Side-chain preferences of a minibinder against a Bacillus helix-turn-helix domain-containing protein

The target is a helix-turn-helix domain-containing protein from Bacillus, or possibly one domain of it: MLNVEIGQCHIPKLLKEKNWTQADLARATGLTPQTIFQIINQPVDIRIKTAAKIATAIGCRIDDLFEFRIRH

The starting design is a minibinder of 91 residues: SMELELAMSRIREVMSMLEEGKSDDEIHAQLSKTGKAILKAMHSVPAAKKLRKLAKKLAKLASKKGSESVMQRAESMVQFIEGMLKAAAAQ

Backbone model:
């Protein structure tokens, strides 16, 4: 059985490098501030479309948003 | 409220873990619990102001300890709380 875990979220670092706030990300993506906060702290079951919106708004790849760990 | 007291306790626990030199993995796991507790406790302006004050203290401590990743997460908590306070003031 394939087990994939999401490790550290990189969104705070990426936003700081872009000189953006979470409010800027909310405006660019149409996501609520609550949803962005939840993703940063508990990115469980994030939809691929939502991840794509965030990555596109920041200007990075989806796999830049999180560490993915594969449990063997 | 009990939610506020729990959220404040979790922030203080992260601060204690930083002082004790706990691993980044342990601290980040506690921060995730802290974020969940903050969401549950954000039901009034007074609660949000208390949480903001503690989150700012956490960010300062993390910076002093050289833990940039913990500081960045604490700053993201401050930004979230300030955003909610700003939205509340506009109503």
């Amino acid at each position: 059985m394939l087990n994939v875990e999401i490790g550290q979220c990189h969104i705070p670092k990426l936003l700081k490098e872009k000189n953006w706030t979470q409010a800027d990300l909310a405006r660019a993506t149409g996501l609520t501030p609550q949803t962005i906060f939840q993703i940063i702290n508990q990115p469980v079951d994030i939809r691929i479309k939502t991840a794509a919106k965030i990555a596109t708004a920041i200007g990075c790849r989806i796999d830049d948003l999180f560490e993915f760990r594969i449990r063997h | 409220s009990m939610e506020l007291e729990l959220a404040m306790s979790r922030i203080r626990e992260v601060m204690s873990m930083l002082e004790e030199g706990k691993s980044d993995d342990e601290i980040h796991a506690q921060l995730s619990k802290t974020g969940k507790a903050i969401l549950k406790a954000m039901h009034s302006v007074p609660a949000a102001k208390k949480l903001r004050k503690l989150a700012k203290k956490l960010a300062k401590l993390a910076s002093k300890k050289g833990s940039e990743s913990v500081m960045q997460r604490a700053e993201s908590m401050v930004q979230f709380i300030e955003g909610m306070l700003k939205a509340a003031a506009a109503q």

The site is largely helical. On the target, Pro33, Gln34, Phe37, Gln38 and Asn41 form a surface of rings and amides, which adjoins Thr21, Gln22 and the positively charged Lys13 and Lys16. The binder meets this site with its second and fourth helices. All structures and changes in binding described here are computed predictions, not laboratory measurements. Each step makes a substitution in the best design so far, called the incumbent, and is compared with it.

1. F80N is predicted to bind much more weakly than the starting design, which remains the incumbent. Phe80, in binder helix 4, lies against target Pro33, Gln34 and Phe37, whereas the asparagine variant cannot be placed on the target with confidence. A small amide probably cannot replace the broad nonpolar face that the ring offers this patch.

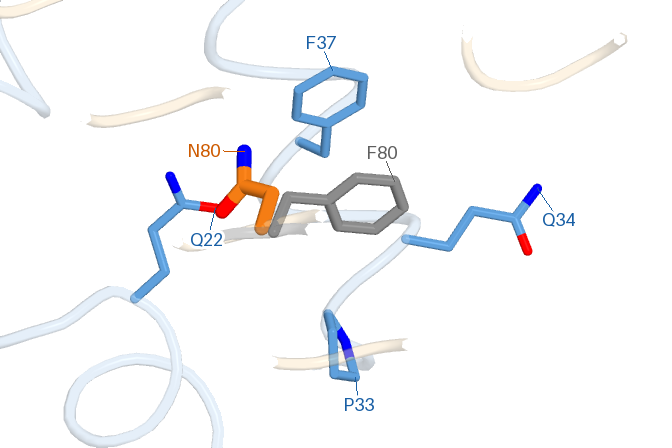
F80N laid onto the earlier design's pose, with the old side chain in gray, the new in orange, and target Gln22, Pro33, Gln34 and Phe37 in blue. These views use one predicted model apiece and draw its polar contacts as dashes; the discussion ignores those that don't recur across predictions.

2. With F80Y, the design is predicted to bind more tightly and becomes the incumbent. Tyrosine keeps the ring against target Pro33, Gln34 and Phe37. Elsewhere, binder Ser32, Lys36 and Ser76 gain hydrogen bonds to target Asn41, Gln42 and Gln22, respectively, while binder Ile38 leaves Phe37. The added hydroxyl has no evident partner, so the benefit may come from a subtle change in seating.

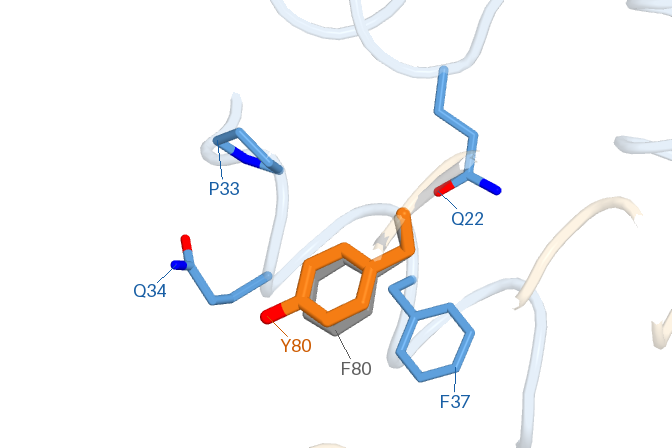
F80Y beside target Gln22, Pro33, Gln34 and Phe37.

3. Q72L is predicted to bind more tightly and is carried forward. In helix 4, Gln72 only grazes target Pro12 and Lys13, but leucine settles against Lys13 and Lys16. Lysine has a hydrocarbon stem beneath its charged tip, which plausibly suits a nonpolar neighbor. Binder His28 and Ile38 also regain contact with target Gln8 and Phe37, although some hydrogen bonding to Asn41 and Gln42 is lost.

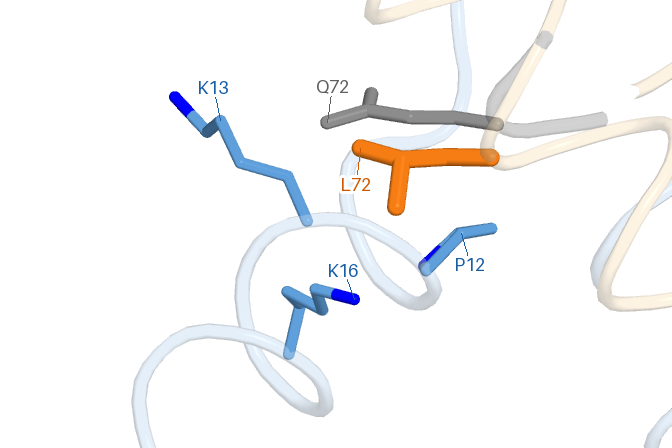
Q72L with target Pro12, Lys13 and Lys16.

4. E75Q leaves predicted binding about the same, and the incumbent stands. Binder Glu75 forms a salt bridge with target Lys16 in the starting design but only brushes it in the incumbent, and glutamine makes no lasting contact. The charge appears to contribute little in this setting.

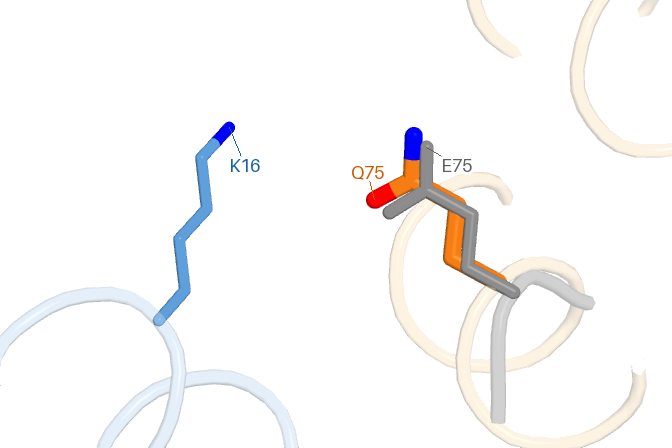
E75Q and target Lys16.

5. The Y80N variant is predicted to bind far more weakly, so Tyr80 stays. Without the ring that covers target Pro33, Gln34 and Phe37, no reliable arrangement of the complex emerges. As this repeats step 1, binder Leu72 apparently cannot compensate for the missing aromatic side chain.

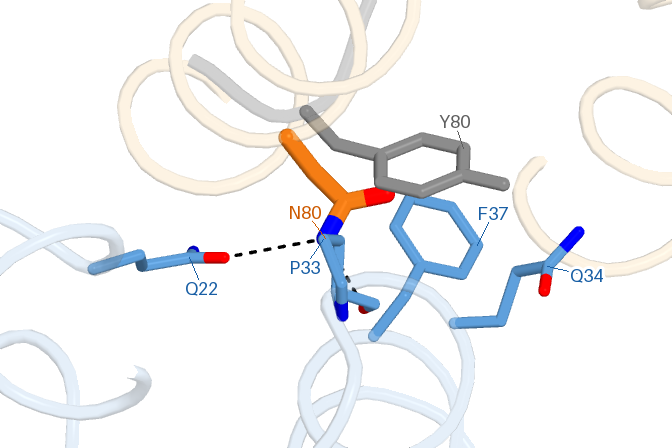
Y80N shown with target Gln22, Pro33, Gln34 and Phe37.

6. M77A is predicted to bind more tightly, and it joins F80Y/Q72L in the incumbent. Both methionine and alanine at this helix 4 position touch target Phe37, and binder Ser76 regains a hydrogen bond to target Gln22. A methyl group thus suffices for the contact. Its small size may let the helix sit more comfortably over the ring, and alanine's strong preference for helices may also help.

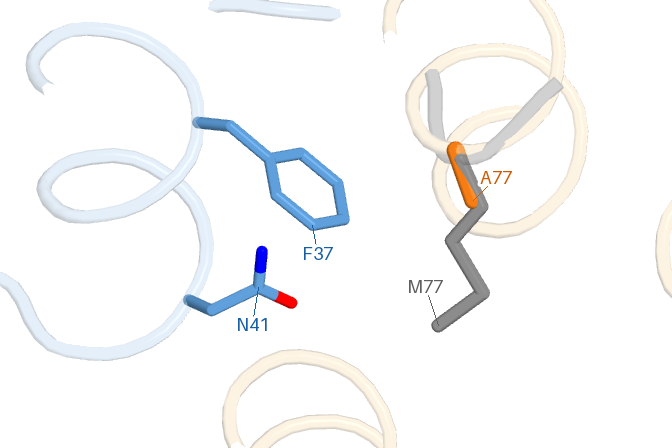
M77A near target Phe37 and Asn41.

7. With S76Y, the design is predicted to bind more weakly and is set aside. Binder Ser76 hydrogen-bonds to target Gln22 through both backbone and side chain. Tyrosine instead presses against target Pro12, Leu15, Gln22, Phe37 and Ile40, while binder Gln79 loses its packing against target Thr21. The wider contact seems not to repay the lost hydrogen bonds and possible crowding.

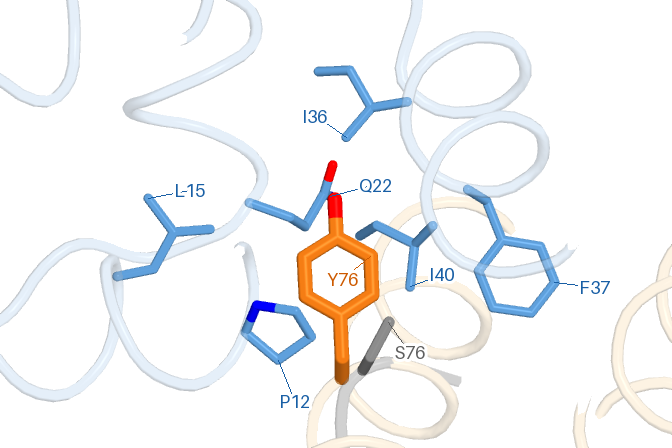
S76Y among target Pro12, Leu15, Gln22, Ile36, Phe37 and Ile40.

8. M71D is predicted to bind more weakly and is not kept. Met71, in binder helix 4, scarcely reaches target Lys16, and aspartate forms no stable contact despite its complementary charge. Binder Leu72 gains contact with target Pro12. These changes do not explain the loss, which may arise from placing a charged, poor helix former within the binder's own structure.

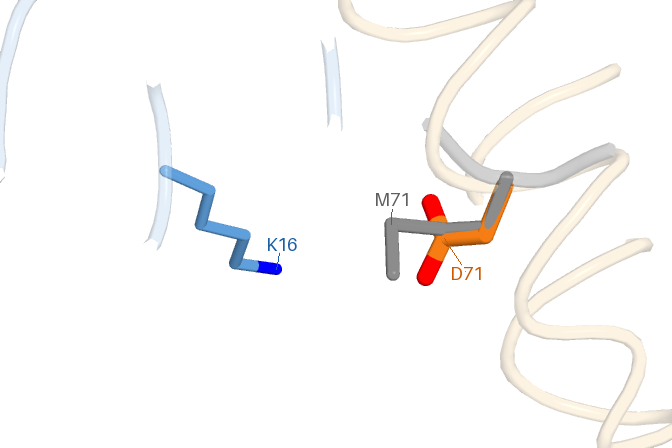
M71D and target Lys16.

9. L72M gives a design predicted to bind much more weakly, so leucine is retained. Methionine lies against target Pro12 and Lys13, giving up leucine's contact with Lys16. Nonpolar character alone seems insufficient here, and the branched shape of leucine may fit the lysine stems better than a flexible, unbranched chain.

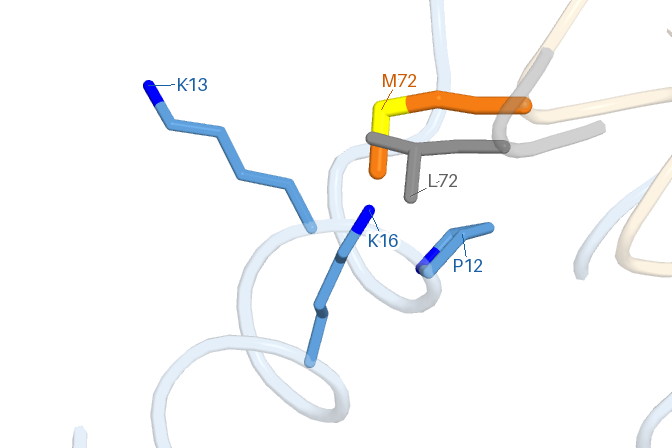
L72M beside target Pro12, Lys13 and Lys16.

10. After D25A, predicted binding is essentially unchanged, and the incumbent keeps Asp25. This helix 2 residue forms a salt bridge with Arg69 on a target strand, whereas alanine has no persistent partner. The bridge may be worth little overall, as is common when charged groups can interact with water instead.

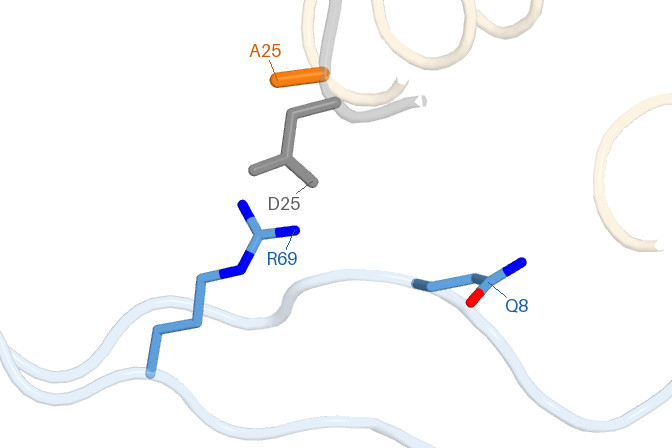
D25A with target Gln8 and Arg69.

11. M71V is predicted to bind about as tightly as the incumbent and does not replace it. Valine loses methionine's marginal contact with target Lys16, and binder Leu72 picks up target Pro12. The same changes accompany aspartate in step 8, which suggests that the penalty there comes from aspartate itself and not from losing methionine's reach.

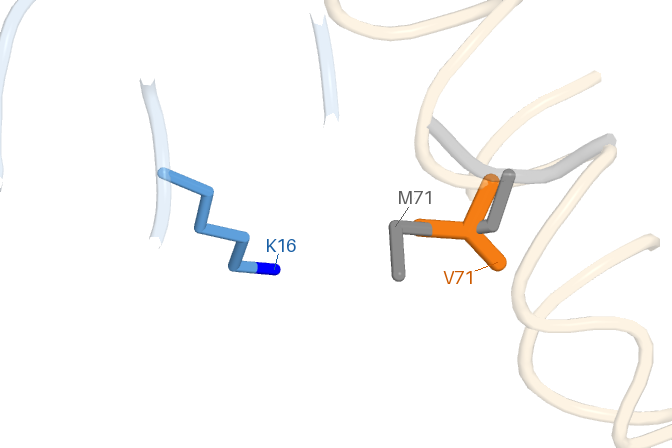
M71V and target Lys16.

12. The L72R variant is predicted to bind far more weakly and is dropped. Like methionine, arginine contacts target Pro12 and Lys13 but not Lys16, and it also brings a probably unfavorable positive charge near these lysines. Binder Ile38 loses target Phe37. Binder Ser32 and Arg73 gain hydrogen bonds to target Asn41, apparently without offsetting these costs.

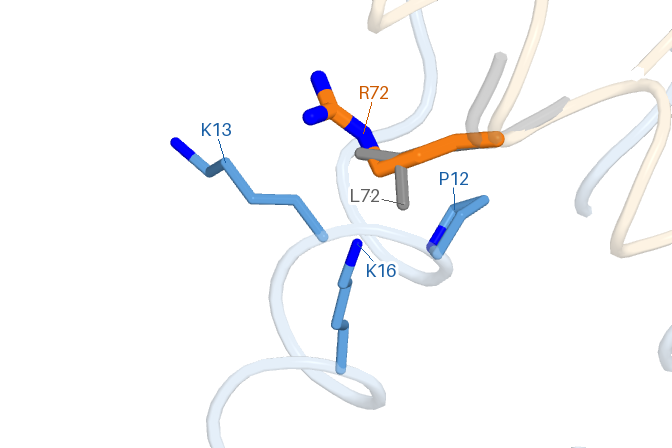
L72R near target Pro12, Lys13 and Lys16.

13. S76N is predicted to bind much more weakly, leaving serine in place. Asparagine still hydrogen-bonds to target Gln22, but the bond from the binder's backbone at this position disappears. Taken with the tyrosine result, this suggests that a small side chain lets helix 4 approach Gln22 with the geometry that bond requires.

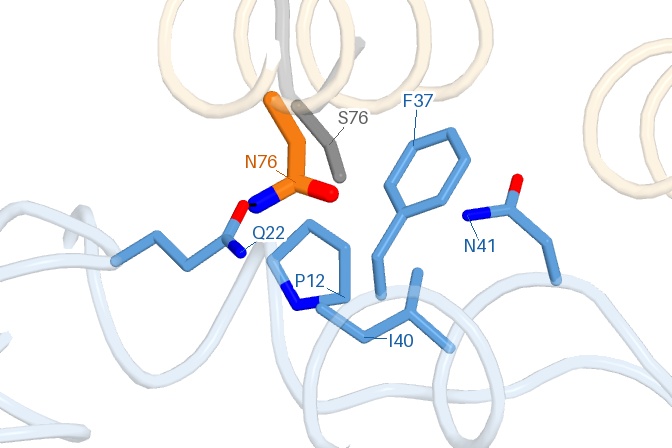
S76N among target Pro12, Gln22, Phe37, Ile40 and Asn41.

14. With R73L, the design is predicted to bind more weakly, and the incumbent stands. Arg73, in binder helix 4, hydrogen-bonds to target Asn41. Leucine exchanges this for nonpolar contact with target Ile40, and neighboring binder Leu72 loses target Lys16. Either loss could account for the result.

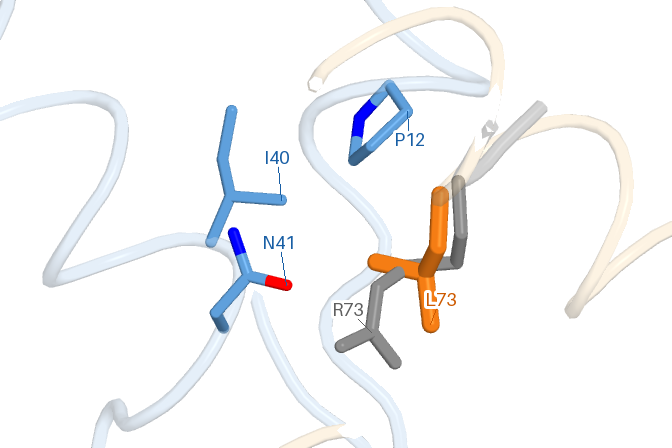
R73L with target Pro12, Ile40 and Asn41.

15. L72F is predicted to bind more weakly and is not adopted. Phenylalanine preserves the contacts with target Lys13 and Lys16, while binder His28 and Ser76 gain contacts with target Gly7 and Pro12, respectively. Keeping Lys16 may be why it costs less than methionine or arginine, though the rigid ring presumably fits less well than leucine.

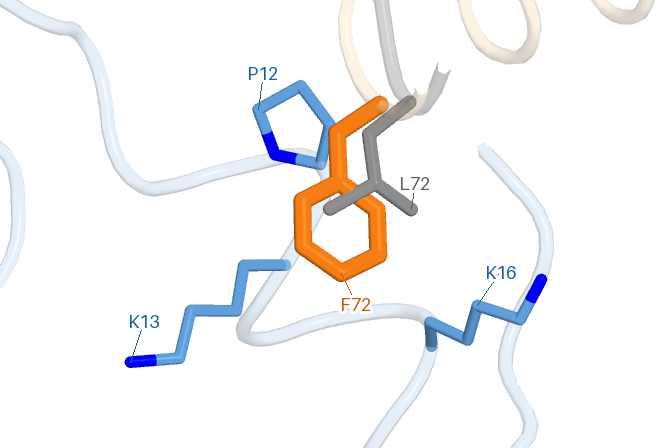
L72F beside target Pro12, Lys13 and Lys16.

16. A55L yields a design predicted to bind much more weakly, so alanine stays. Neither side chain at this helix 3 position makes sustained contact with the target, and a new contact between binder Ser76 and target Pro12 does not explain the loss. The larger leucine may disturb the packing of the binder's own helices.

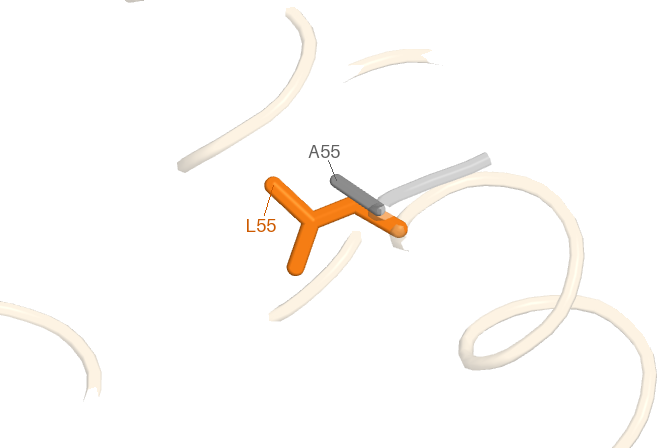
A55L in the binder, with no target residue close enough to be drawn.

The best design overall carries Q72L/M77A/F80Y and is predicted to bind far more tightly than the starting design, with a confidently modelled interface. Its sequence is: SMELELAMSRIREVMSMLEEGKSDDEIHAQLSKTGKAILKAMHSVPAAKKLRKLAKKLAKLASKKGSESVMLRAESAVQYIEGMLKAAAAQ

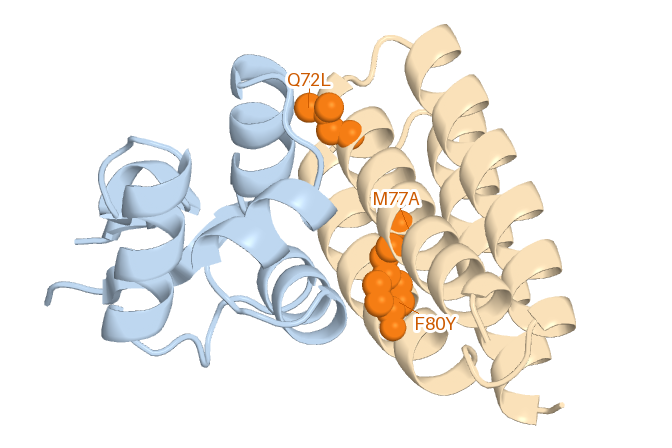
The whole final complex, with the target in pale blue, the binder in pale orange and the side chains that differ from the start as orange spheres.

Against this target, the predictions favor an interface carried largely by binder helix 4. Position 80 needs an aromatic ring over target Pro33, Gln34 and Phe37, with tyrosine preferred to phenylalanine. Position 72 does best with leucine against target Lys13 and Lys16. Between them, small side chains are favored: serine at 76 to hydrogen-bond with target Gln22, and alanine at 77 against Phe37. Arginine, bonded to target Asn41, is preferred to leucine at 73. Binder His28, Ser32, Ile38 and Leu39 in helix 2, and Gln79 and Met84 in helix 4, also contact the target, but their preferences are untested.

The predictions disfavor asparagine at binder position 80, larger residues at 76, and methionine, arginine or phenylalanine in place of Leu72. They also disfavor aspartate at 71 and leucine at 55, although neither holds a contact with the target. By contrast, valine at 71 and removal of the charge at binder Asp25 or Glu75 are each tolerated, which suggests that close fit along helix 4 matters more to predicted binding than these salt bridges do.